Target, the ribonuclease P protein component: MRKTYRIKSNEEFAKIFSEGKTTANRQFVLYVVDKPGQVHFRYGVTVGRKVGNAVTRNRLKRWMREMIREHQNAVQADKDYIIIARKSLLSMEYHAASKSFSHVFKRAGLWRS

Starting nanobody, numbered sequentially along its chain: EVQLVESGGGLVQAGGSLRLFCAASGFTVSTYVIAWLRQAPGKRREWVAYINPFDITAYADSVRDRFTISRDNAKNTVSLQMNSLKPEDTAIYFCAAVEHRLGGRLSSISIYTHWGQGTQVTVSS

All structures and outcomes here come from computation, not from measured binding.

## Trial 1: Position 105

Problem: If serine in place of Arg105 were the only change to the starting nanobody, would binding remain the same?

Solution: No, it is predicted to decrease. Arg105, in the binder's CDR3 loop, lies against target Glu19, whereas serine only grazes that area. Arginine's length and positive charge probably suit this acidic neighbor. New contacts from binder Leu102 and Gly103 do not compensate.

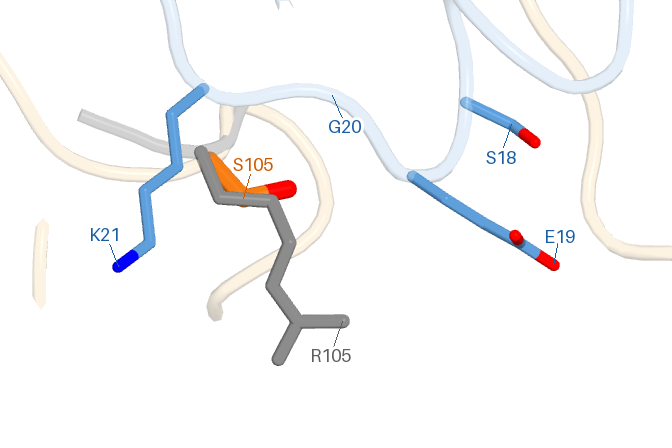
Serine (orange) in place of Arg105 (gray), with target Ser18, Glu19, Gly20 and Lys21 in blue. Throughout, dashed lines are the polar contacts of just the one model drawn; the discussion ignores those that don't recur across predictions.

## Trial 2: Position 58

Problem: Does threonine in place of Ala58 reduce affinity for the target?

Solution: Yes, predicted affinity falls sharply. Ala58, in CDR2, rests against Phe17 and Ser18 on a target helix. A branched side chain may crowd that spot, although the variant yields no reliable model to check.

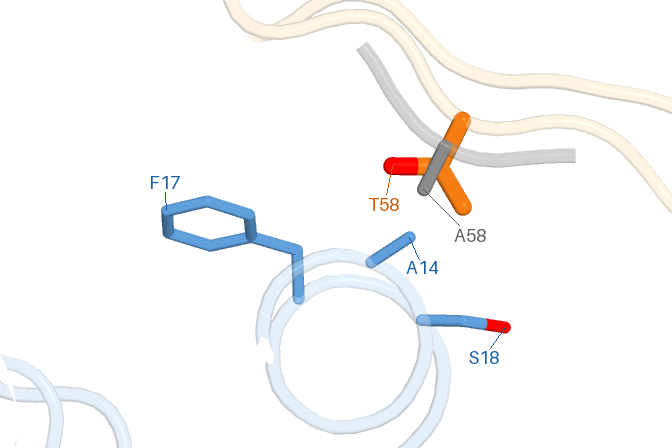
Threonine in place of Ala58, beside target Ala14, Phe17 and Ser18.

## Trial 3: Positions 54 and 105

Problem: Tyrosine in place of Phe54, with asparagine in place of Arg105: gain, loss, or wash?

Solution: A large predicted loss. In the current lead, Phe54 contacts target Val29 and Arg86, and Arg105 meets target Glu19. The variant cannot be placed with confidence, so the added hydroxyl, the missing arginine or both could be responsible.

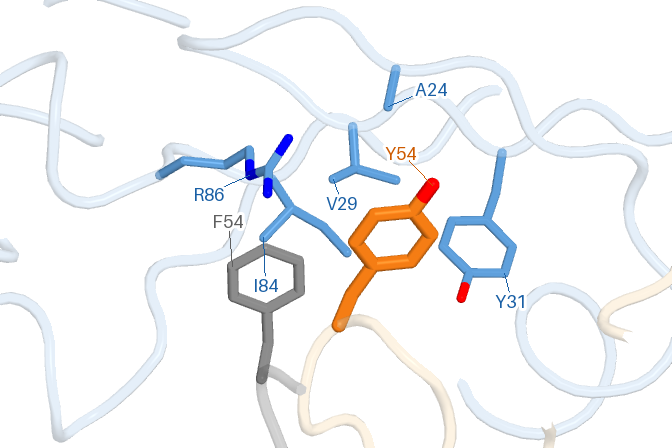
Tyrosine in place of Phe54, with target Ala24, Val29, Tyr31, Ile84 and Arg86.

## Trial 4: Position 107

Problem: Could aspartate in place of Ser107 weaken the interaction?

Solution: Yes, it is expected to weaken it greatly. Binder Ser107 hydrogen-bonds to the backbone of target Ser18. The variant has no dependable bound structure, but aspartate lacks serine's hydroxyl donor and may be repelled by target Glu19.

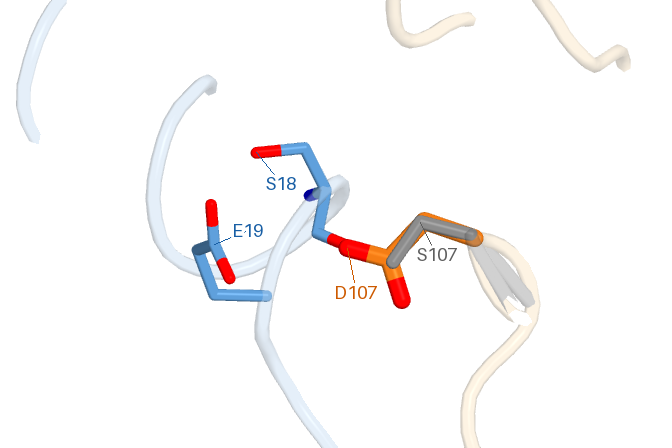
Aspartate in place of Ser107, overlaid on the earlier design's pose near target Ser18 and Glu19.

## Trial 5: Position 105

Problem: Would glycine in place of Arg105 make a stronger or a weaker candidate?

Solution: Much weaker, by prediction. Glycine removes the side chain that meets target Glu19 and may also loosen the loop. How this variant would sit on the target is unresolved.

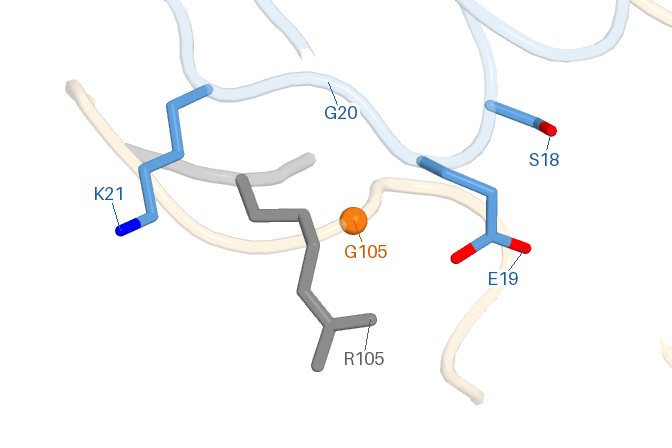
Glycine in place of Arg105, near target Ser18 through Lys21.

## Trial 6: Position 106

Problem: Suppose histidine stood in place of Leu106. Would the nanobody become a poorer binder?

Solution: No, it is predicted to be a far better one, and it becomes the current lead. Both side chains lie against target Thr22, so the contacts do not explain the gain. A polar ring may simply be a better neighbor for threonine.

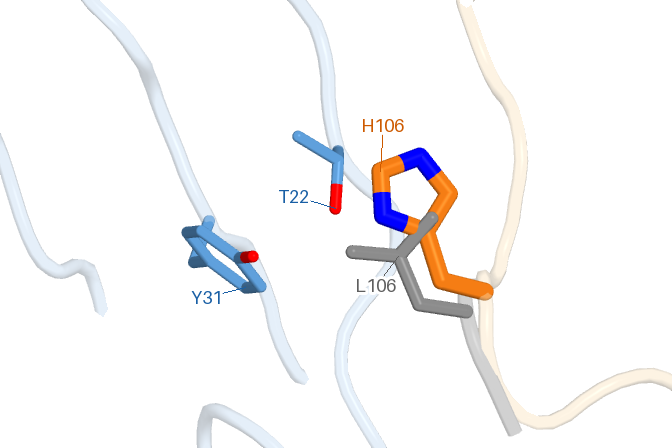
Histidine in place of Leu106, beside target Thr22 and Tyr31.

## Trial 7: Position 55

Problem: If glutamine in place of Asp55 were the only difference from the current lead, would binding remain the same?

Solution: No, modelled binding decreases. Either residue only brushes target Lys50. Aspartate may offer an electrostatic attraction that needs little direct contact and that neutral glutamine cannot supply.

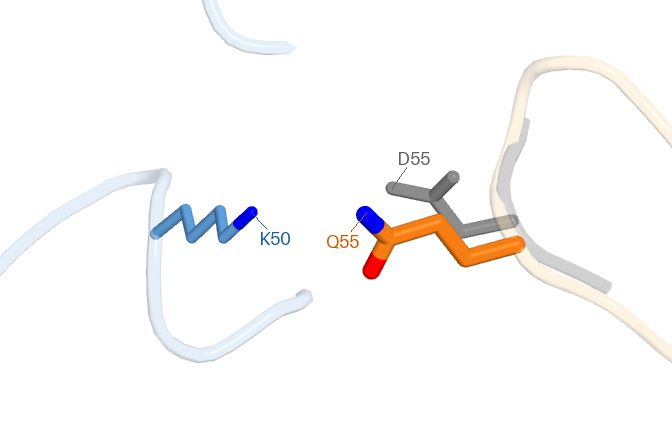
Glutamine in place of Asp55, near target Lys50.

## Trial 8: Positions 57 and 108

Problem: Do glutamate in place of Thr57 and aspartate in place of Ser108 reduce affinity?

Solution: No, computed affinity increases, and both mutations are carried forward. Thr57 only skims target Phe17, while binder Ser108 and both new residues make no lasting contact. Added negative charge may suit a site rich in lysine and arginine, but neither mutation can be credited alone.

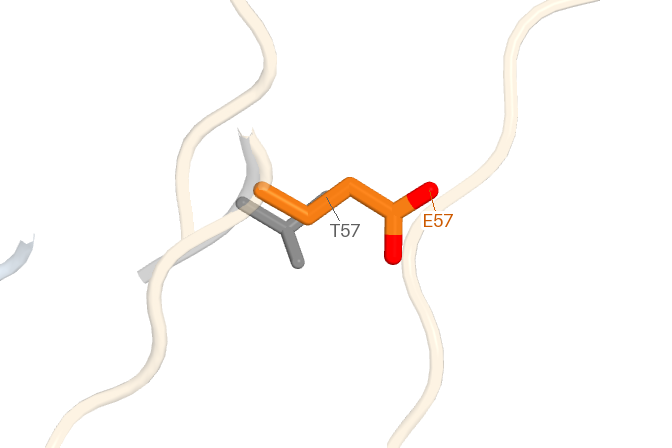
Glutamate in place of Thr57, with no target residue close enough to show.

## Trial 9: Position 102

Problem: A quick check on aspartate in place of Leu102: gain, loss, or wash?

Solution: A predicted gain, and the mutation joins the current lead. Leucine has no consistent partner. Aspartate forms a salt bridge with target Arg107, contacts target Thr23 and hydrogen-bonds to the backbone of target Ala24, plausibly anchoring CDR3.

Elsewhere, binder His100 gains contact with target Thr22, and binder Gly103 gains a backbone hydrogen bond to target Thr23. A salt bridge forms between binder Glu57 and target Arg49, while one between binder Asp55 and target Lys50 disappears.

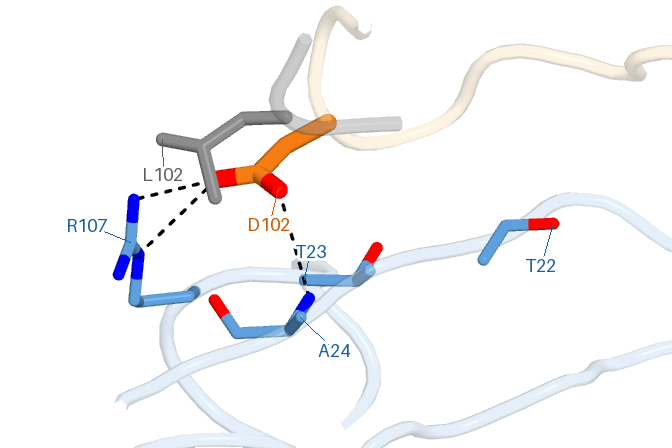
Aspartate in place of Leu102, with target Thr22, Thr23, Ala24 and Arg107.

## Trial 10: Position 103

Problem: Could leucine in place of Gly103 weaken the interaction?

Solution: Yes, the prediction is a severe weakening. Leucine keeps the backbone pairing with target Thr22 but trades the hydrogen bond to target Thr23 for packing. Binder His100 and Asp102 lose packing on this strand, suggesting that the added bulk shifts the loop. Binder Glu57 also loses its salt bridge, and new bonds from binder Asp55 and Arg105 fail to make up the difference.

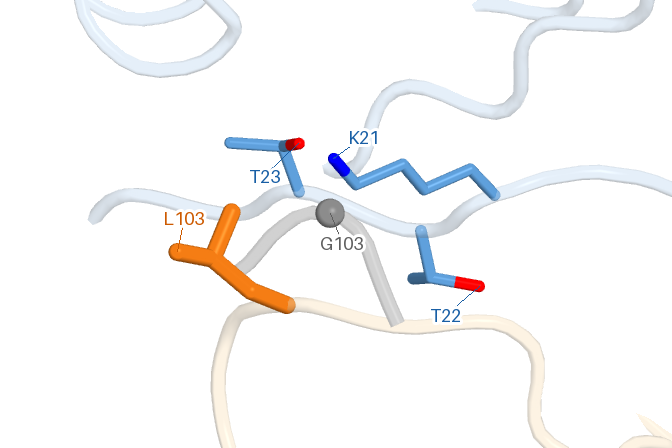
Leucine in place of Gly103, beside target Lys21, Thr22 and Thr23.

## Trial 11: Position 58

Problem: Would histidine in place of Ala58 give a stronger or a weaker candidate?

Solution: Weaker, according to the model. Histidine retains contact with target Phe17 and Ser18 and adds hydrogen bonds to Ser18 and the target's Ala14 backbone. However, binder Trp47 loses target Ser18, and binder Gly103 loses its bond to target Thr23. As with threonine, extra size may disturb the fit.

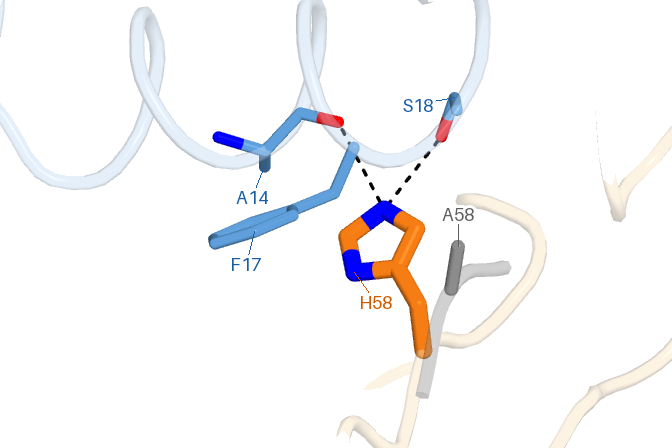
Histidine in place of Ala58, with target Ala14, Phe17 and Ser18.

## Trial 12: Positions 103 and 106

Problem: Suppose tryptophan stood in place of Gly103, and aspartate in place of His106. Would this be a poorer binder?

Solution: Yes, it is predicted to be poorer. Tryptophan spreads over target Lys21 through Thr23, Val32, Ala108 and Leu110, but lacks glycine's hydrogen bond to Thr23. Aspartate scarcely reaches target Thr22, which binder Phe54 and His100 also lose, and the salt bridge from binder Glu57 breaks. Looser packing around Thr22 may outweigh the new contacts, though the mutations' effects cannot be separated.

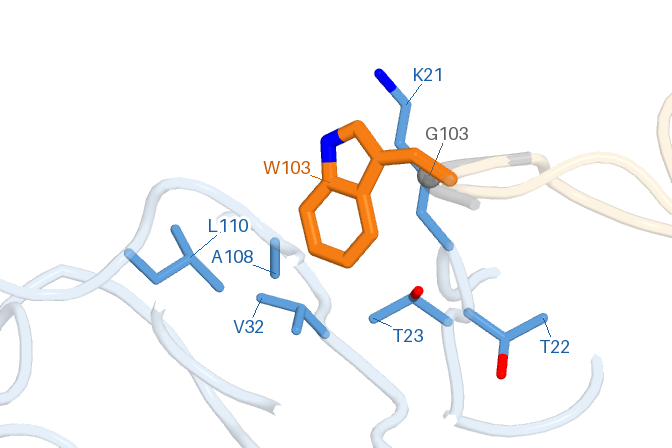
Tryptophan in place of Gly103, among target Lys21 through Thr23, Val32, Ala108 and Leu110.

## Trial 13: Positions 102 and 104

Problem: With histidine in place of Asp102 and glutamine in place of Gly104, would binding remain the same?

Solution: Yes, predicted binding is about the same, and the current lead stays. Histidine still contacts target Thr23 and Arg107, without aspartate's salt bridge or hydrogen bond. Glutamine preserves the backbone bond with target Thr22, and binder Arg105 gains contact with target Gly20. Packing may offset the lost polar bonds.

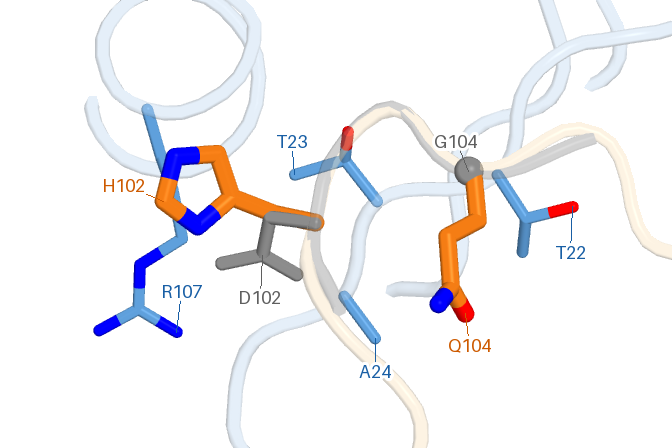
Histidine in place of Asp102 and glutamine in place of Gly104, with target Thr22, Thr23, Ala24 and Arg107.

## Trial 14: Positions 56 and 104

Problem: Do valine in place of Ile56 and valine in place of Gly104 reduce affinity?

Solution: No, computed affinity holds about steady, and neither is kept. Val56 loses target Ile84 but retains target Phe17 and Tyr31, which may be enough. Binder position 104 again bonds to target Thr22 through its backbone, a likely reason it tolerates different side chains.

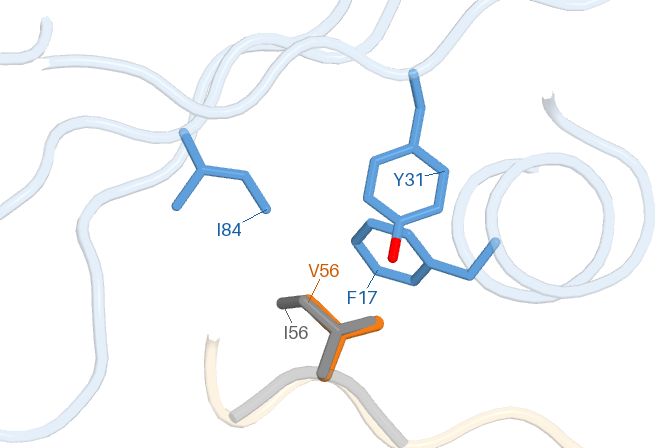
Valine in place of Ile56, with target Phe17, Tyr31 and Ile84.

## Trial 15: Positions 50 and 103

Problem: Aspartate in place of Tyr50, with arginine in place of Gly103: gain, loss, or wash?

Solution: A heavy predicted loss. In the current lead, Tyr50 hydrogen-bonds to the target's Tyr31 and Phe17 backbone, while Gly103 bonds to target Thr22 and Thr23. Aspartate may be too short, or arginine too bulky. No trustworthy complex emerges, and the cause remains open.

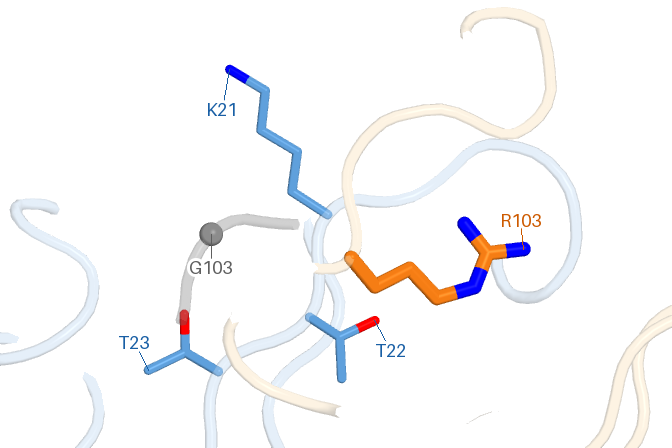
Arginine in place of Gly103, overlaid on the earlier design's pose beside target Lys21, Thr22 and Thr23.

## Trial 16: Position 102

Problem: Could tyrosine in place of Asp102 weaken the interaction?

Solution: Yes, it is expected to. Tyrosine gives up aspartate's contacts with target Thr23, Ala24 and Arg107 and merely grazes target Thr22. Binder Gly103 loses its bond to Thr23, while binder Arg105 gains one to the target's Glu19 backbone but approaches the like-charged target Lys21. Tyrosine may be too large for a spot that accepts aspartate or histidine.

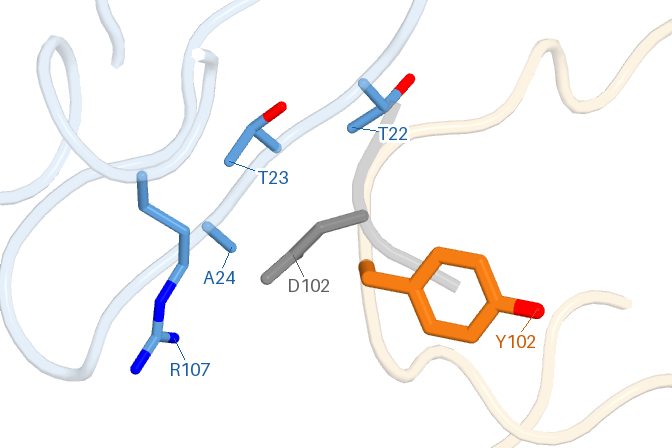
Tyrosine in place of Asp102, with target Thr22, Thr23, Ala24 and Arg107.

## What this target wants

The best design comes from trial 9 and is predicted to bind far better than the start. It carries histidine in place of Leu106, glutamate in place of Thr57, and aspartate in place of both Ser108 and Leu102.

Final sequence: EVQLVESGGGLVQAGGSLRLFCAASGFTVSTYVIAWLRQAPGKRREWVAYINPFDIEAYADSVRDRFTISRDNAKNTVSLQMNSLKPEDTAIYFCAAVEHRDGGRHSDISIYTHWGQGTQVTVSS

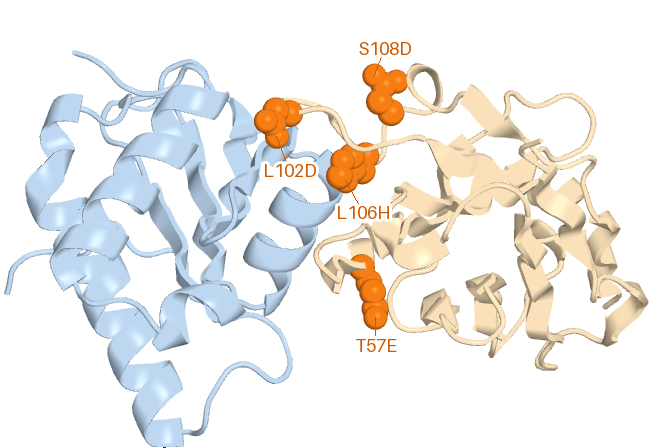
The final complex, with the target pale blue, the binder pale orange and the side chains that differ from the start as orange spheres.

In CDR2, the predictions favor hydrogen bonds from Tyr50 and Asn52 to target Tyr31, an aromatic Phe54 against target Val29 and Arg86, and an aliphatic residue at 56 against target Phe17. Position 58 does best as a small alanine beside the target helix.

In CDR3, they favor backbone pairing with target Thr22, using glycine at 103 and allowing more freedom at 104. The preferred side chains are aspartate at 102 facing target Arg107, arginine at 105 beside target Glu19, histidine at 106 against target Thr22, and serine at 107 bonding to the target's Ser18 backbone.

Acidic residues near the target's basic ones also appear useful: binder Asp55, Glu57 and Asp61 lie near target Lys50, Arg49 and Lys15, respectively. The predictions disfavor aspartate at binder position 107, shortening Arg105, tyrosine at 102, and added bulk at 58 or 103, even where the larger side chain makes new contacts of its own.